# A nanobody against a Sel1 repeat family protein

The target is a Sel1 repeat family protein from Alphaproteobacteria. The binding site is mostly helical, with hydrophobic side chains bordered by acidic ones.

Target sequence: MGERIDTFVNDCQTKAEKGVAESQYDRGLLYSIGKGVPRDYVAAHKWFNLAAMCGMPEARDLRAELAGQMTKEDVAEAVRQARAWLATDLVCPVESGPSPELGLAHF

Starting nanobody sequence: EVQLVESGGGLVQPGGSLRLSCVGSGRVSRKRSMGWYRQAPGQEPEFLARITPLENIKYADSVKGRFTISRDLAKSTVYLQMDYLKPEDTAVYYCNAIRFRDGAQAWGQGTQVTVSS

A model of the two together, with the target as the first chain:
């Protein structure tokens, strides 16, 4: 009974790439449990990190829980991927909280 | 704040099954641990099951193997499937949501389950 999971996953991925913090949080959930995507703790940690930066502090608790199940190398990779994502021209939506300092170069 | 609404209770014969639903506001089932409790008259509330946002699940020994907690992420709904019901399962069943950082709890209004011939 996973009806509509594919629609949820697709919508979530689209909005997360646009910087919508709640969708970044949901994307982290999908990767952590492997629903609609293969389970990937590195991706989950990355997206929880980004969600926390864009105004969803609940993501910090889940990021910490995941990190306890990951190697230090995998956590470092997840952090690197989050930083690489922020180095793009994308910024967090204003209504979600303060913008990250990275990503303000191209208004 | 957080609003939780249970449904699916009713009258059922011993050995029967029911599925309870809990719908929460604000996508709460994605953000908080969600639990089921029950309370019979004159008794303390009894923990039954809990599911975390990462889908770590715990059951009380008294219902292990008969009750199943699950979640529909798209509908933001948590379920309690109750099988092989017994008269001692008669109670008001409550859904709750627990905030991770400080343990603050929100509760639904409850739904009555009666197991009787």
């Amino acid at each position: 009974m996973g009806e509509r999971i594919d629609t949820f996953v697709n919508d979530c991925q689209t909005k997360a790439e646009k910087g919508v913090a709640e969708s970044q949080y949901d994307r982290g959930l999908l990767y952590s449990i492997g629903k609609g995507v293969p389970r990937d703790y590195v991706a989950a940690h990355k997206w929880f990190n980004l969600a926390a930066m864009c105004g969803m502090p609940e993501a910090r608790d889940l990021r910490a829980e995941l990190a306890g199940q990951m190697t230090k190398e995998d956590v470092a990779e997840a952090v690197r991927q989050a930083r690489a994502w922020l180095a793009t021209d994308l910024v967090c939506p204003v209504e979600s909280g303060p913008s990250p300092e990275l990503g303000l170069a191209h208004f | 704040e957080v609003q939780l609404v249970e449904s699916g209770g009713g009258l059922v014969q011993p050995g029967g099954s029911l599925r309870l639903s809990c719908v929460g506001s604000g996508r709460v089932s994605r953000k908080r641990s969600m639990g089921w409790y029950r309370q019979a008259p004159g008794q303390e509330p009894e923990f039954l099951a809990r599911i975390t946002p990462l889908e770590n699940i715990k059951y009380a020994d008294s219902v292990k193997g008969r009750f199943t907690i699950s979640r529909d992420l798209a509908k933001s709904t948590v379920y309690l499937q109750m099988d092989y019901l017994k008269p001692e399962d008669t109670a008001v069943y409550y859904c709750n949501a627990i905030r991770f950082r400080d343990g603050a709890q929100a509760w639904g209004q409850g739904t009555q389950v009666t197991v009787s011939s």

All structures are computed, and the effect of each mutation is inferred from the modelled interface rather than measured. Numbering is sequential along each chain and follows no antibody scheme. Each step is built on and compared with the reference, the best design up to that point.

## CDR2 and the surface around target Leu62

Step 1 mutates binder Pro53 to Ala, at a CDR2 position that rests against target Leu62. The change is predicted to be harmful, and the variant has no reliable binding pose. Proline restricts the backbone as well as offering a nonpolar ring, so alanine may leave the loop less well shaped.

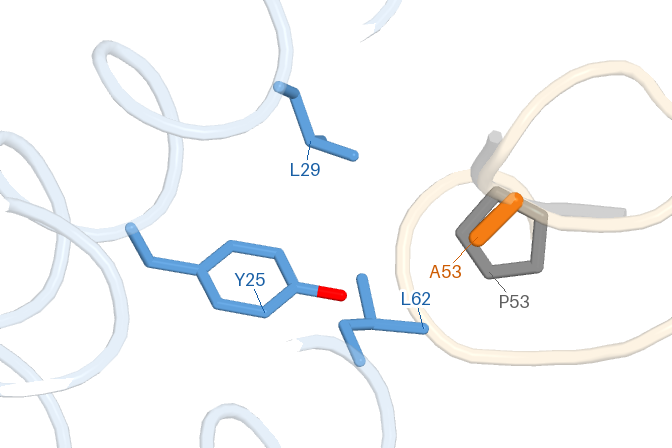
Pro53 to Ala near target Tyr25, Leu29 and Leu62, with the old side chain gray, the new one orange and target residues blue. These views use one predicted model apiece and draw its polar contacts as dashes; the text counts only contacts that most of the models share.

Step 2 combines binder Ser33 to Ala, Leu54 to Ile and Ile98 to Glu. Only Leu54 has steady contacts, with target Phe48, Leu62, Glu65 and Leu66. The set is predicted to be highly advantageous and becomes the reference.

Ile54 keeps those partners and adds target Ser32, while Ala33 and Glu98 make no lasting contact. Binder Thr52 now packs against and hydrogen-bonds to target Glu65, and binder Asn56 gains a hydrogen bond to target Gln69, although binder Glu55 loses its salt bridge to target Lys35. Isoleucine's branched shape may seat the loop better, but the mutations share the credit.

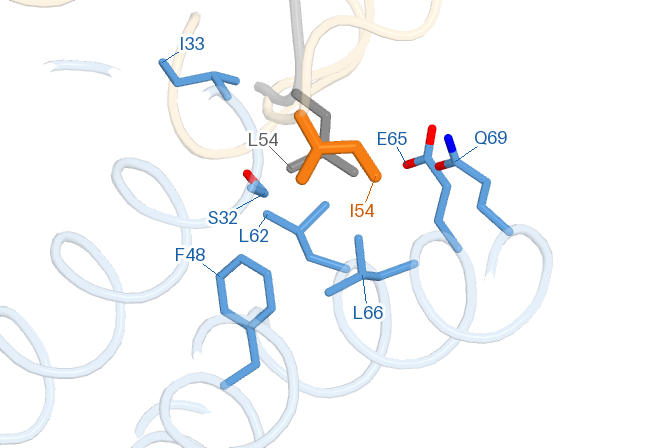
Leu54 to Ile among target Ser32, Phe48, Leu62, Glu65 and Leu66.

Step 3 introduces binder Pro53 to Tyr, Asn56 to Asp and Phe100 to Glu. Pro53 contacts target Leu62, Asn56 hydrogen-bonds to Glu65 and Gln69, and Phe100, in CDR3, lies against Asp61 and Leu62. Together they are predicted to be severely damaging, leaving no dependable pose. New carboxylates beside target Asp61 and Glu65 could be repelled, and tyrosine may be too bulky.

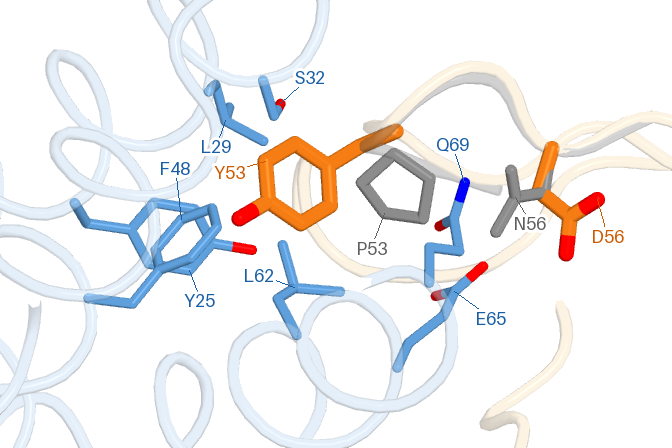
Pro53 to Tyr and Asn56 to Asp, overlaid on the reference pose near target Leu62, Glu65 and Gln69.

In step 4, binder Ile54 to Ala accompanies Asn56 to Thr and Phe100 to Ile. These residues respectively cover the target's Phe48 and Leu66 patch, bond to Glu65 and Gln69, and touch Asp61 and Leu62. The result is predicted to be very harmful, and the nanobody cannot be placed with confidence. Each side chain shrinks, plausibly costing packing and hydrogen-bonding reach.

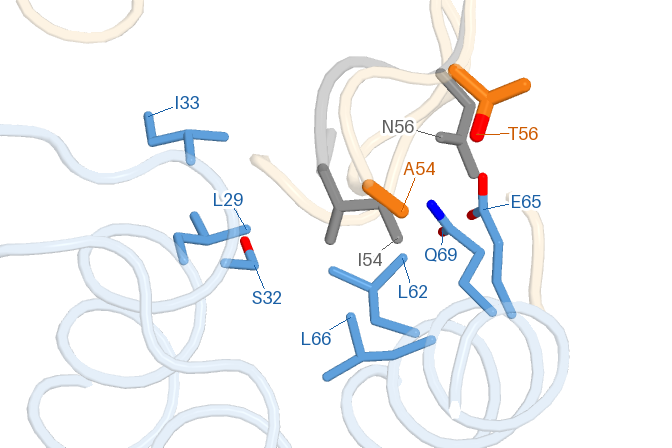
Ile54 to Ala and Asn56 to Thr, overlaid on the reference pose beside target Leu62, Glu65, Leu66 and Gln69.

Step 5 stays within CDR2, with Pro53 to Lys, Glu55 to Asp and Asn56 to Thr. The original residues meet target Leu62, Ile33, and Glu65 with Gln69, respectively. This combination is predicted to be strongly damaging, and no convincing pose emerges. Losing the proline may loosen the loop while the shorter neighbours fall short of their partners.

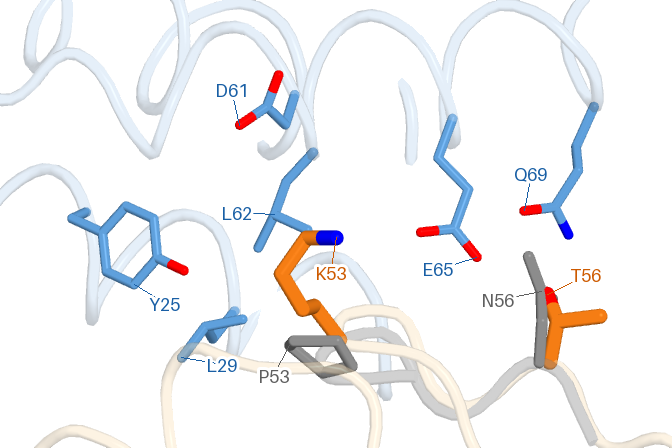
Pro53 to Lys and Asn56 to Thr, overlaid on the reference pose near target Leu62, Glu65 and Gln69.

## Contacts across the CDR loops

Step 6 makes binder Arg30 to Tyr, Lys31 to Arg and Ile54 to Lys. Arg30, in CDR1, packs against target Phe8 and Leu29, forms a salt bridge with Asp26 and makes a backbone hydrogen bond to Tyr25. Lys31 only grazes target Glu22, Tyr25, Met56 and Glu58, while Ile54 occupies the hydrophobic patch. The trio is predicted to be very harmful, and the pose becomes uncertain. Tyrosine cannot keep the salt bridge, and lysine would bring a charge onto nonpolar surface, either of which could contribute.

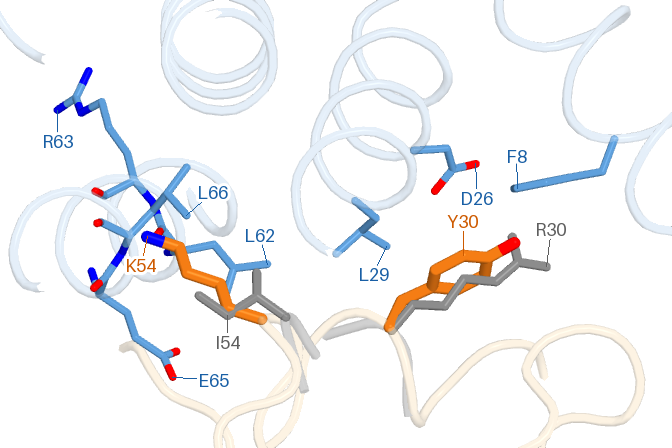
Ile54 to Lys and Arg30 to Tyr, overlaid on the reference pose with target Phe8, Asp26, Leu29, Leu62 and Leu66.

Step 7 brings together binder Thr52 to Val, Ile54 to Asp and Arg101 to Lys. Thr52 hydrogen-bonds to target Glu65, Ile54 packs beside it, and Arg101 sits near the similarly charged target Arg60. The mutations are predicted to be severely damaging, with no trustworthy placement. Valine lacks threonine's hydroxyl, and aspartate probably suits neither the target's leucines nor Glu65.

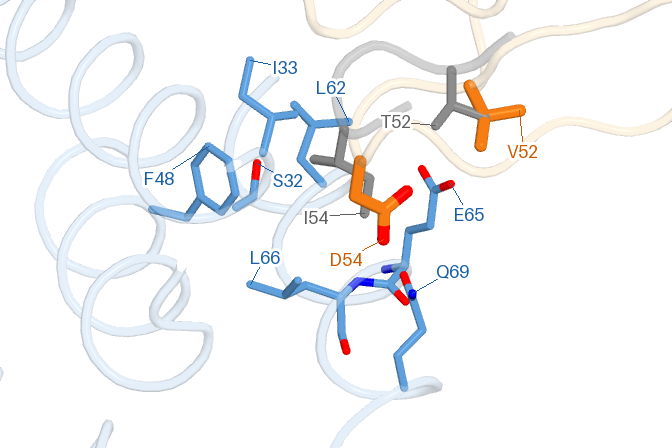
Ile54 to Asp and Thr52 to Val, overlaid on the reference pose near target Phe48, Leu62, Glu65 and Leu66.

Binder Pro53 to Ser, Glu55 to Gln and Asn56 to Gly make up step 8, altering the residues that meet target Leu62, Ile33, Glu65 and Gln69. This is predicted to be highly harmful, and the binding mode is unresolved. Serine and glycine probably make CDR2 more flexible, and glycine has no side chain to hydrogen-bond with.

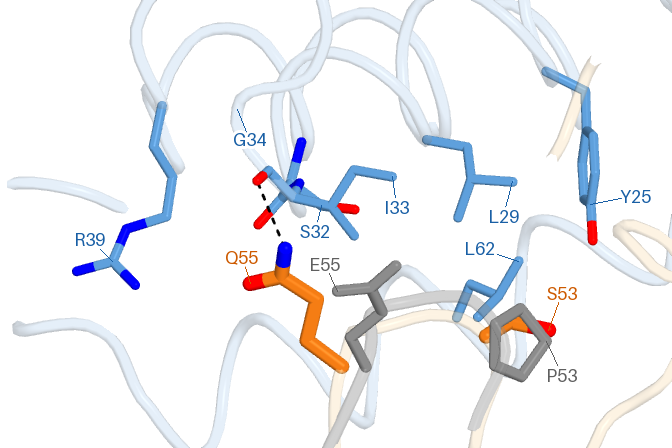
Pro53 to Ser and Glu55 to Gln, with target Leu29, Ile33, Arg39 and Leu62.

Step 9 tests binder Val28 to Thr, Ile54 to Leu and Glu98 to Val. Of these, only Ile54 consistently touches the target, at Ser32, Phe48, Leu62, Glu65 and Leu66. The variant is predicted to be harmful.

Leu54 misses target Ser32 and Leu66, binder Thr52 loses its hold on Glu65, and binder Asn56 no longer bonds to Gln69. Thr28 and Val98 make no steady contact. This reverses much of step 2 and suggests a preference for isoleucine, although position 98 changes in both steps and could act indirectly.

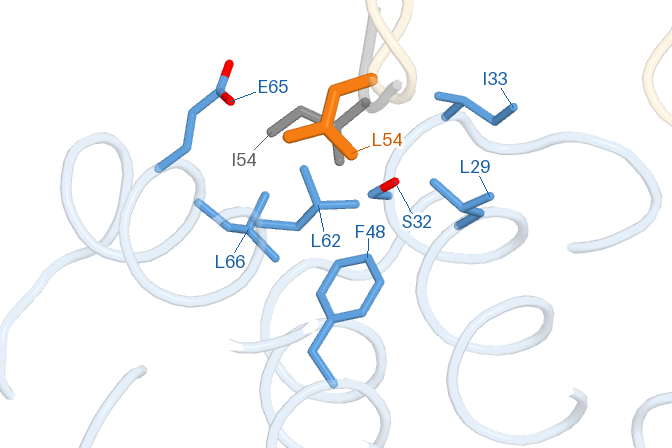
Ile54 to Leu among target Ser32, Phe48, Leu62, Glu65 and Leu66.

Step 10 applies binder Pro53 to Ala, the mutation from step 1, to the current reference, where the proline still rests on target Leu62. It is again predicted to be damaging. Ala53 does reach Leu62, but binder Phe100 loses contact with that residue, so the proline may help position both loops around it.

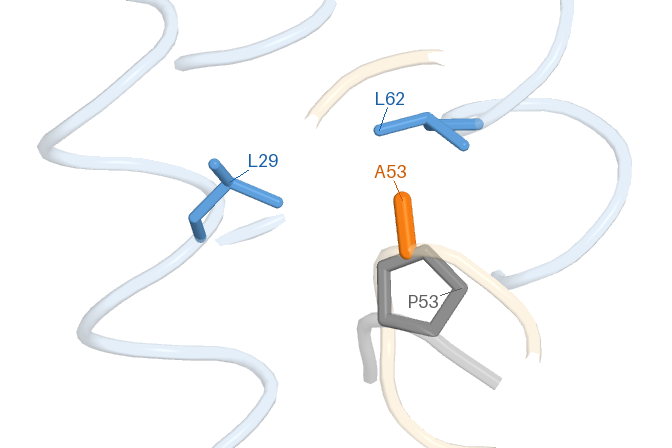
Pro53 to Ala beside target Leu29 and Leu62.

## CDR1, CDR3 and the acidic edges of the site

Step 11 mutates binder Val28 to Ile, at a CDR1 position with no persistent target contact. The mutation is predicted to be harmless but brings no clear gain, so it is not kept. Ile28 also stays clear of the target, which probably explains the indifference.

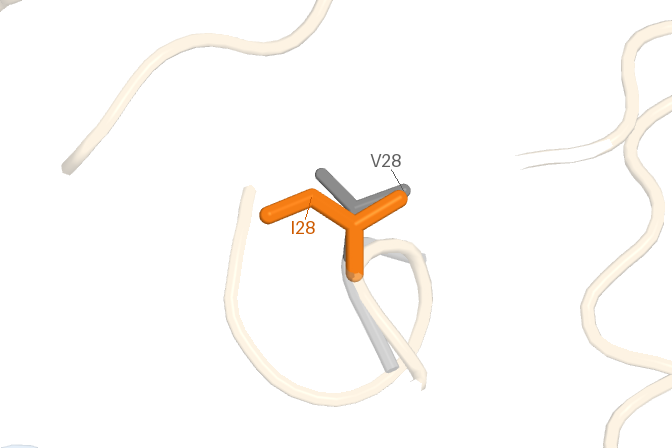
Val28 to Ile, with no target residue close enough to be drawn.

Step 12 consists of binder Thr52 to Met, Asn56 to Ser and Phe100 to Tyr. Thr52 and Asn56 hydrogen-bond to target Glu65, Asn56 also bonds to Gln69, and Phe100 covers Asp61 and Leu62. Jointly they are predicted to be very damaging.

Met52 and Ser56 have no stable contacts, whereas Tyr100 keeps the old partners and adds Glu65. Binder Arg101 is also no longer close to target Arg60. The missing hydrogen bonds seem the likeliest cause, though tyrosine is not tested alone.

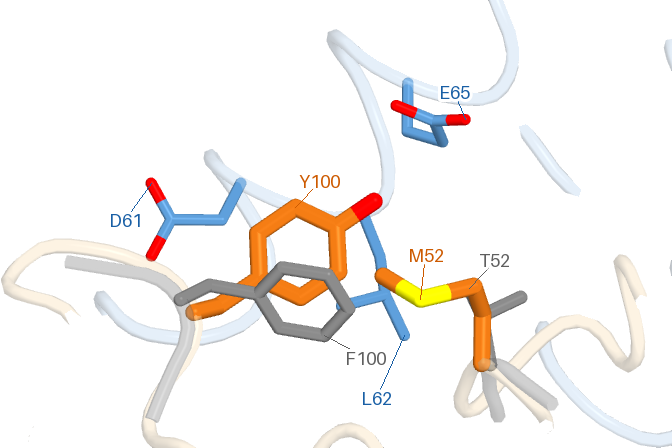
Phe100 to Tyr and Thr52 to Met near target Asp61, Leu62 and Glu65.

Step 13 changes binder Asp102 to Asn, a CDR3 residue that does not steadily engage the target. This is predicted to be tolerated, with essentially no change, and the reference stands. Asn102 is equally uninvolved, so the charge here appears to matter little.

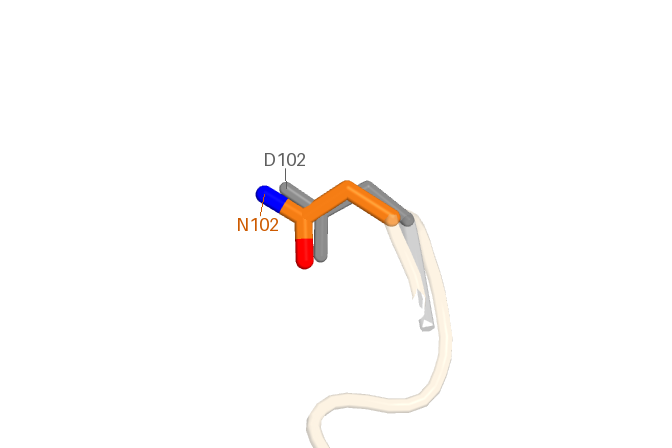
Asp102 to Asn, with no target residue within drawing range.

Step 14 mutates binder Lys31 to Phe. The lysine makes only glancing contact with target Glu22, Tyr25, Met56 and Glu58. The mutation is predicted to be very helpful, and this variant becomes the reference.

Phe31 itself has no steady target contact, but its CDR1 neighbours rearrange. Binder Arg27 now packs against target Phe8, and binder Ser29 takes over the backbone hydrogen bond to Tyr25 from Arg30. Arg30 leaves target Phe8 and Leu29 to lie against Tyr25. The benefit therefore seems indirect, perhaps arising from a better loop conformation.

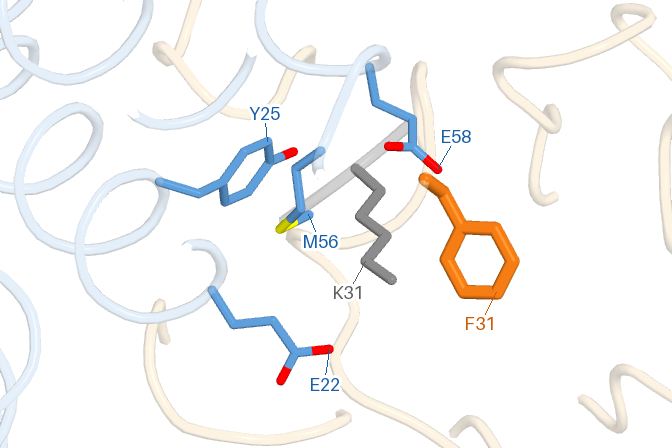
Lys31 to Phe, with target Glu22, Tyr25, Met56 and Glu58.

Step 15 makes binder Arg30 to His, Arg32 to Asn and Phe100 to His. Arg30 touches target Tyr25 and pairs with Asp26, Arg32 forms a salt bridge with Glu65, and Phe100 lies against Glu58, Asp61 and Leu62. The combination is predicted to be strongly harmful.

His30 instead packs against and hydrogen-bonds to target Glu58, and Asn32 does the same with Asp61. His100 merely brushes Asp61, and binder Arg27 loses target Phe8. The new hydrogen bonds apparently cannot replace the salt bridges and packing.

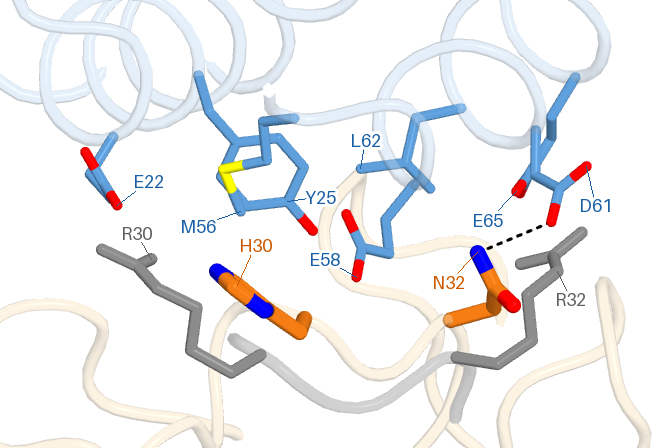
Arg30 to His and Arg32 to Asn near target Tyr25, Glu58, Asp61 and Glu65.

Step 16 mutates binder Phe100 to Lys, replacing the ring that lies against target Glu58, Asp61 and Leu62. On its own, this is predicted to be severely damaging.

Despite the nearby acids, Lys100 finds no steady partner. Binder Arg27 gains a salt bridge to target Glu22 but leaves Phe8, and the bridges from Arg30 to target Asp26 and from Arg32 to target Glu65 disappear. The ring probably anchors the whole pose in a way that a flexible charged chain cannot.

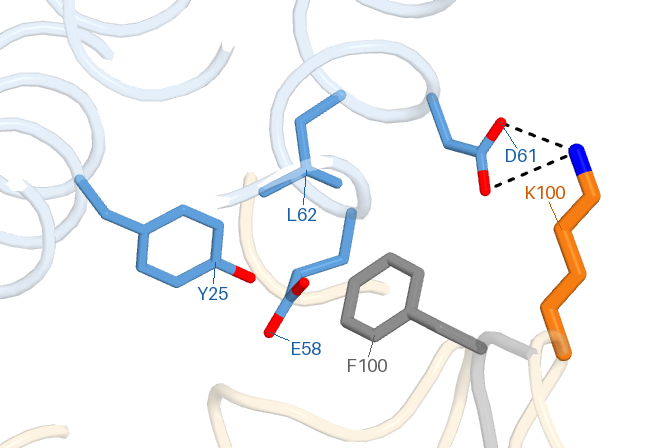
Phe100 to Lys, with target Tyr25, Glu58, Asp61 and Leu62.

## The interface as a whole

The best design is that of step 14, carrying Lys31 to Phe, Ser33 to Ala, Leu54 to Ile and Ile98 to Glu. It is predicted to be far better than the start, with a confidently modelled interface. Its framework also takes part: Leu73 contacts target Leu29, Leu30 and Ile33, Ala74 contacts target Phe8, and Lys75 lies near the like-charged target Arg4. None of these framework positions is varied.

Final nanobody sequence: EVQLVESGGGLVQPGGSLRLSCVGSGRVSRFRAMGWYRQAPGQEPEFLARITPIENIKYADSVKGRFTISRDLAKSTVYLQMDYLKPEDTAVYYCNAERFRDGAQAWGQGTQVTVSS

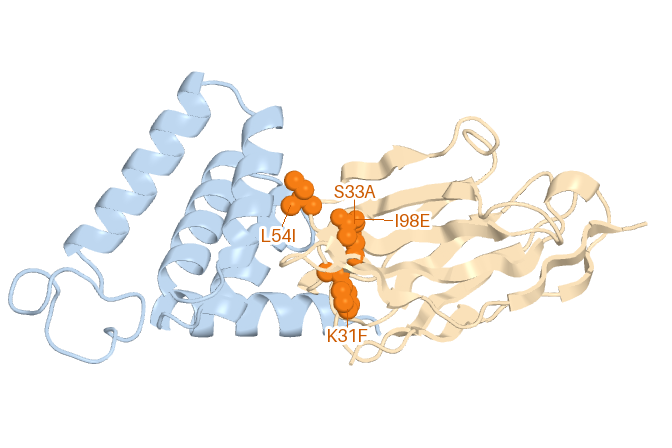
The final complex, with the target pale blue, the binder pale orange and side chains that differ from the start as orange spheres.

The predictions favor nonpolar coverage around target Leu62, with binder proline at 53, a branched hydrophobe such as isoleucine at 54 and an aromatic ring at 100. Around this core, they favor binder Thr52 and Asn56 as hydrogen-bond partners for target Glu65 and Gln69, and arginines at 27, 30 and 32 facing target Asp26 and Glu65, although this polar rim is probed only by combined mutations, and Arg27 not at all. Phenylalanine is preferred to lysine at binder position 31, apparently for loop shape, while 28 and 102 accept conservative changes.

The predictions argue against replacing Pro53, placing a charge at binder position 54 or 100, or shortening Asn56. Even beside the target's acidic residues, they do not favor trading the packed ring of Phe100 for a complementary charge.